Mutating a nanobody against a metallo-beta-lactamase domain protein

The target, a metallo-beta-lactamase domain-containing protein from the Bacteroidota/Chlorobiota group: MEIYRLVFNPIEVNTYILADQSGDCAIIDCGCYDRNEFSELTNLILEKRLNPVLLLNTHCHLDHIFGDGNILEKYKLGAFCHKDDVANRKNAVNHALMFGLFMQRPPDPAAYIIDGQKITFGQTELTAFHVPGHAAGSLAFYAEKDSVVFTGDALFAGSIGRTDLPGGNFQTLINSIRSKLFTLPADTVVYPGHGRETTIGTEIESNPYFKL

The starting nanobody: EVQLLESGGGEVQPGGSLRLSCAASGFTFSVSIMSWYRQAPGKQREWVSTITSRGRTYYAESVKGRFTISRDNAKNTLYLQMSSLRAEDTAVYYCAKLVGQYDGGRPSGGGLLYWGQGTLVTVKP

The target site includes a loop at Asn9 to Ile11, nearby Glu12, Glu37 and Glu40, a helical patch at Met98 and Phe99, and loops bearing Phe156 to Leu165 and His194. Numbering is sequential along each chain and follows no antibody scheme. All structures and binding outcomes here are computed predictions, not measurements.

What does G100A, in the binder's CDR3, do to the starting design?

Prediction: Modelled binding is about the same. Gly100 only grazes target Arg162, and alanine finds no lasting contact. Binder Gly104 gains a backbone hydrogen bond with target Ile160, without evident benefit. The mutation is not kept.

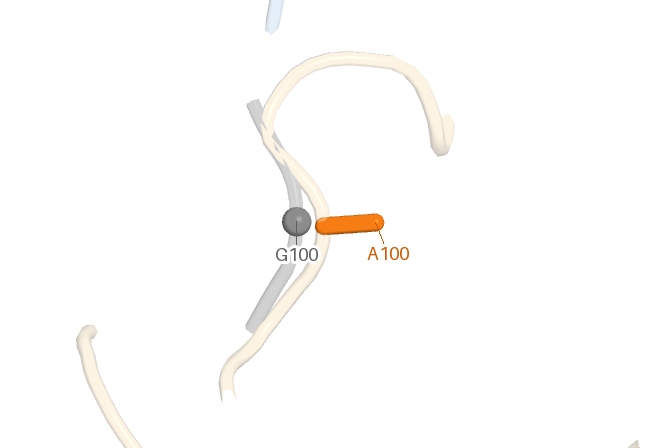
G100A, with the old residue gray and the new orange; target residues, blue in close-ups, are too distant to appear here. These views use one predicted model apiece and draw its polar contacts as dashes; only those that persist from model to model count as bonds in the text.

How does Q101P, also in CDR3, fare?

Prediction: It is a much poorer predicted binder and is dropped. Gln101 rests against target His194 and shares a backbone hydrogen bond with Arg162. The mutant cannot be placed reliably, so contacts do not explain the decline.

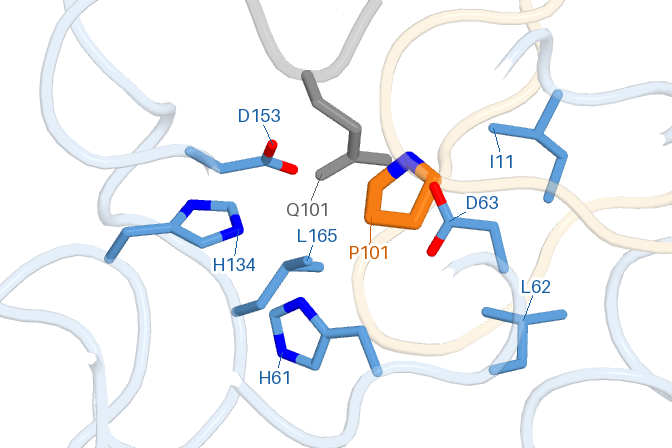
Q101P overlaid on the earlier pose, near target Ile11, Asp63 and His134.

What follows from G104Q in the same loop?

Prediction: A much poorer predicted binder results, and the start stands. Gly104 skims target Ser159 to Arg162 and Tyr209. A side chain may not fit there, though the mutant's pose is too uncertain to tell.

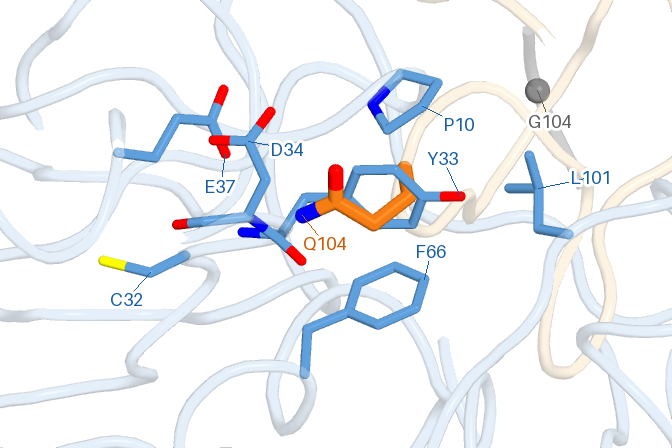
G104Q overlaid on the earlier pose, with target Pro10, Tyr33 and Glu37.

What about S53D+Y102G+G105M, spanning CDR2 and CDR3?

Prediction: This design is a much poorer predicted binder and is discarded. Originally, Ser53 hydrogen-bonds to target Glu12, Tyr102 lies against target Phe156 and His194, and Gly105 bonds to target Thr163. No dependable pose emerges. Charge repulsion, lost aromatic packing or crowding could each contribute.

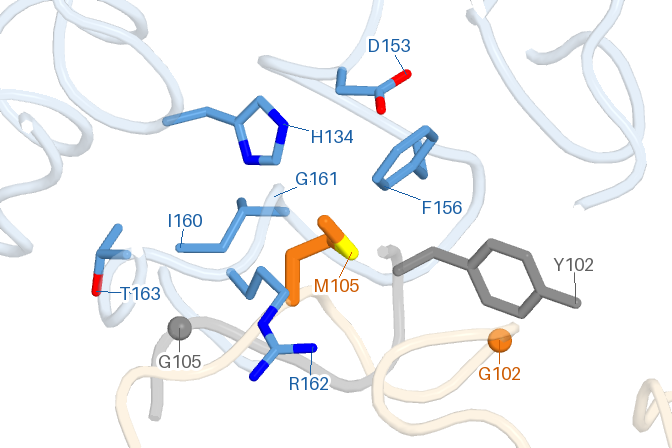
G105M and Y102G overlaid on the earlier pose, with target Phe156, Arg162 and Thr163.

How does the CDR3 mutation Q101W compare with the start?

Prediction: It is a comparable predicted binder and is not adopted. Tryptophan keeps the backbone bond with target Arg162, contacts Ile11, His61, Phe99 and His134 among others, and hydrogen-bonds to Asp63. Binder Tyr102 loses its bond to target Ser159. There seems to be room for a large ring, but no net reward.

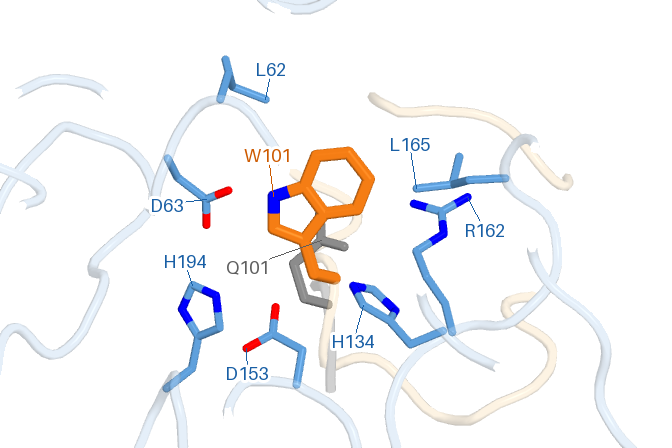
Q101W among target Asp63, His134, Arg162 and His194.

What happens with R56H in CDR2?

Prediction: The nanobody becomes a much poorer predicted binder, so arginine stays. Arg56 forms salt bridges with target Glu37 and Glu40, whereas the shorter, mostly neutral histidine holds no stable contact. New bonds from binder Tyr102 to the target backbone at His194 and Gly195 apparently cannot compensate.

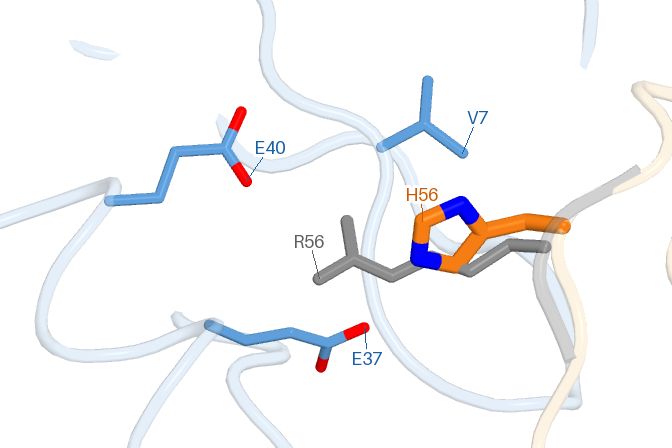
R56H beside target Val7, Glu37 and Glu40.

What is the effect of P107D in CDR3?

Prediction: It is a better predicted binder and becomes the best design so far. Pro107 lies against target Arg162 and Asp164, while aspartate puts a like charge near Asp164, normally a penalty. However, the backbones of binder Ser108 and Gly110 now bond to target Asp164, and that of Gly104 to target Ile160. Removing the rigid proline may let the loop settle.

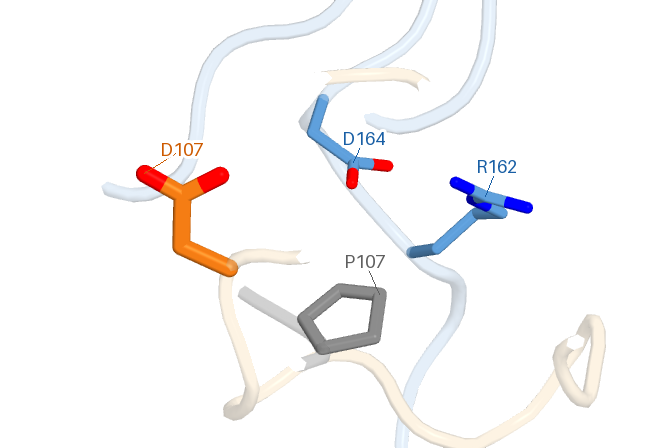
P107D beside target Arg162 and Asp164.

From this new base, what does D107N do?

Prediction: Expected binding hardly changes, and Asp107 stays. Neutral asparagine only brushes target Asp164, and binder Arg56 gains a bond to the backbone of target Val7. Since removing the charge matters little, the earlier gain probably reflects the loss of proline.

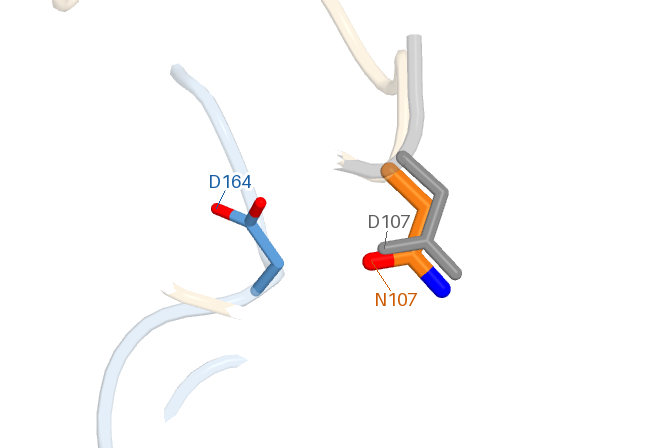
D107N beside target Asp164.

How does S53N+G104R+L112H, across CDR2 and CDR3, turn out?

Prediction: It is set aside as a much poorer predicted binder. Asn53 loses serine's hydrogen bonds to target Glu12. Arg104 trades the backbone bond with target Ile160 for contact with Tyr209. His112 still meets target Met98 and Phe99, but no longer His95. The lost bonds are plausible causes, though no mutation is isolated.

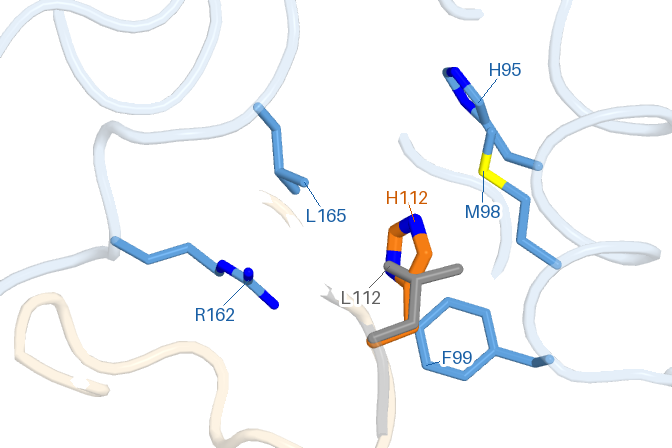
L112H with target His95, Met98 and Phe99.

What does Y58R do in CDR2?

Prediction: It makes a much poorer predicted binder and is dropped. Tyr58 nestles against target Asn9, Pro10, Tyr33 and Glu37, hydrogen-bonding to Glu37 and the Asn9 backbone. Arginine offers a salt bridge to target Glu37 and a bond to Val7, but loses that packing, and binder Ile33, Thr50 and Ser53 also shed contacts. Charge pairing seems a poor substitute for the ring's fit.

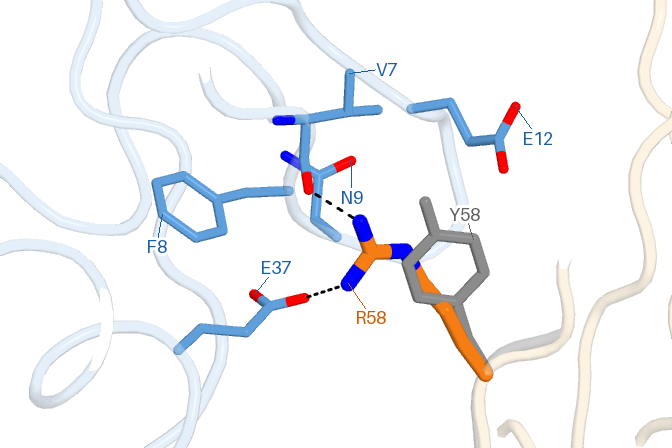
Y58R, with the old binder overlaid on the new pose, near target Val7, Asn9 and Glu37.

What comes of V99I+Q101P+S108H, all in CDR3?

Prediction: A better predicted binder emerges, and all three mutations carry forward. Where Val99 leans on target Arg162, Ile99 bonds to it through the backbone. Pro101 retains glutamine's contacts with target Arg162 and His194, and His108 keeps the backbone bond to target Asp164. Q101P alone fares badly in the starting design, so its effect appears to depend on the surrounding loop. No single mutation can take the credit.

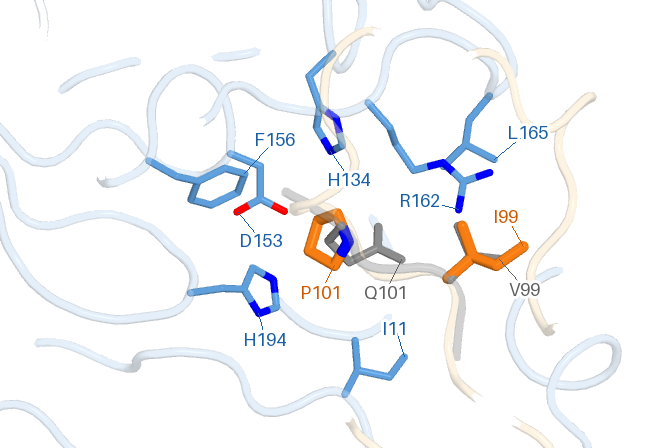
Q101P and V99I with target Ile11, Arg162 and His194.

How does Y58L in CDR2 compare with the best design so far?

Prediction: It is a much poorer predicted binder, and tyrosine stays. Leucine still touches target Asn9 and Pro10, but misses Tyr33 and Glu37 and has no hydroxyl for hydrogen bonding. Together with Y58R, this suggests the position needs both broad packing and a polar tip.

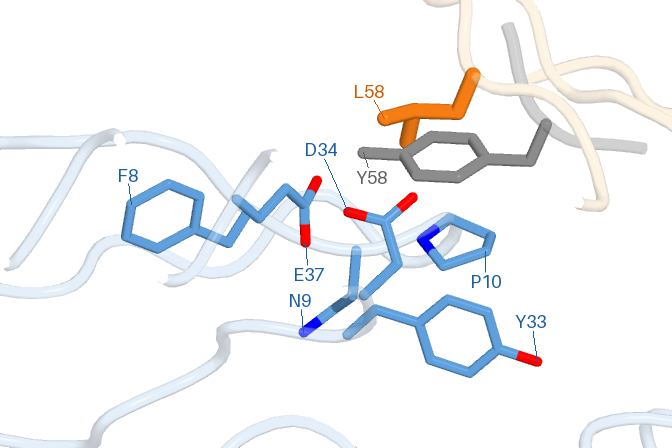
Y58L with target Asn9, Pro10, Tyr33 and Glu37.

What happens with G110I in CDR3?

Prediction: The result is a poorer predicted binder, which is not kept. Ile110 makes no persistent contact, and backbone bonds from binder positions 109 and 110 to target Asp164 disappear. A beta-branched side chain may distort this turn.

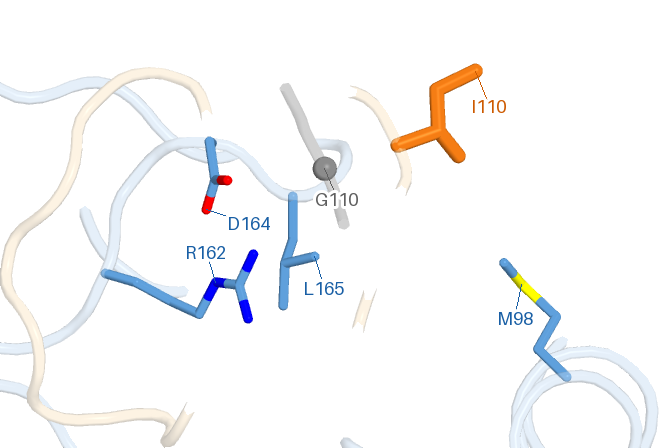
G110I near target Met98, Arg162 and Asp164.

What does I99L change in the same loop?

Prediction: It is a similar predicted binder, so Ile99 remains. Both residues bond to target Arg162 through the backbone, which probably makes their branching unimportant.

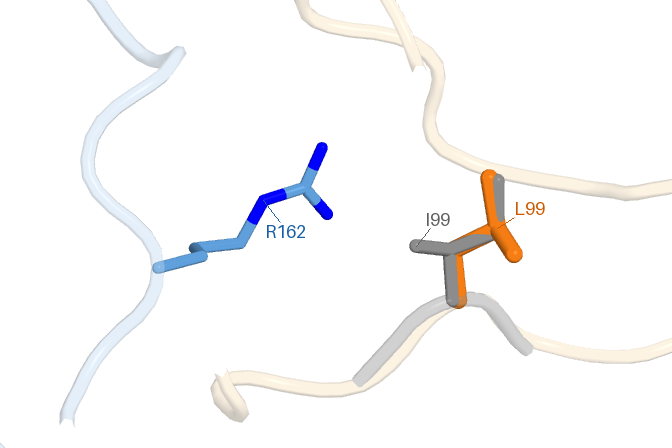
I99L beside target Arg162.

How does D103E in CDR3 fare?

Prediction: This design is a better predicted binder and is carried forward. Asp103 has no lasting contact, while the longer glutamate just reaches target Ile160 and Arg162. Binder His108 also settles against target Arg162 and Asp164. Attraction to the arginine or a shift of the loop may help, but the direct contact is faint.

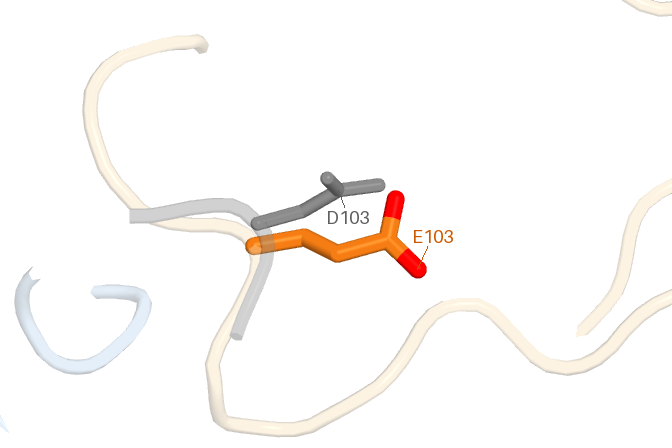
D103E, with no target residue near enough to draw.

What about G111K, further along CDR3?

Prediction: Computed binding stays about level, and glycine is retained. Either residue bonds to target Arg162 through its backbone, so the lysine side chain seems to add little.

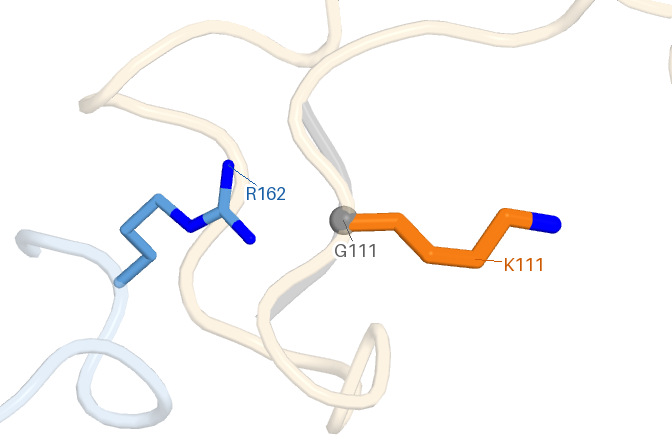
G111K beside target Arg162.

What results from Y102L+G110N+L112V in CDR3?

Prediction: It is a poorer predicted binder and is discarded. Each position keeps its target partners: Phe156, Ser159 and His194 for Leu102, Asp164 for Asn110, and Met98 and Phe99 for Val112. Yet binder Ile99 and Pro101 lose their bonds to target Arg162, and Gly104 its bond to target Ile160. The combination may shift the loop.

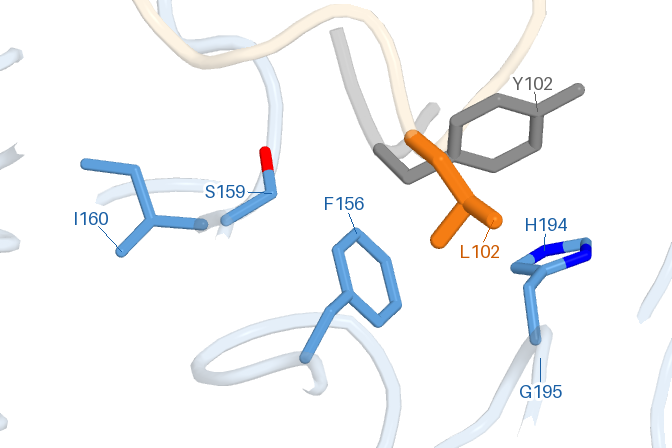
Y102L with target Phe156, Ser159 and His194.

The best design overall, V99I+Q101P+D103E+P107D+S108H, is a much better predicted binder than the start: EVQLLESGGGEVQPGGSLRLSCAASGFTFSVSIMSWYRQAPGKQREWVSTITSRGRTYYAESVKGRFTISRDNAKNTLYLQMSSLRAEDTAVYYCAKLIGPYEGGRDHGGGLLYWGQGTLVTVKP

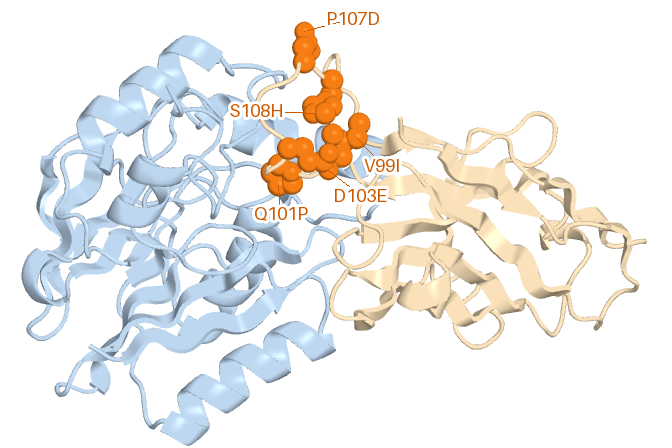
The final complex, with the target pale blue, the binder pale orange and side chains that differ from the start as orange spheres.

Against this target, the predictions favor a CDR2 with a long, positive Arg56 facing target Glu37 and Glu40, and Tyr58 supplying both ring and hydroxyl. Small, polar Ser53 suits target Glu12, though it is varied only in combinations. Binder Ile33, Tyr37, Trp47, Leu98 and Leu112 cover the hydrophobic surface around target Ile11, Met98, Phe99 and Leu101, but none is tested alone.

In CDR3, the predictions favor a shape that lets the backbone bond to target Ser159, Ile160, Arg162 and Asp164, with binder Tyr102 against target Phe156 and His194. On the binder, they prefer aspartate or asparagine to proline at 107, glutamate at 103, and Ile99, Pro101 and His108 as a set. They argue against bulk at Gly104, isoleucine at 110, Q101P alone in the starting loop, and giving up the contacts of Arg56 or Tyr58.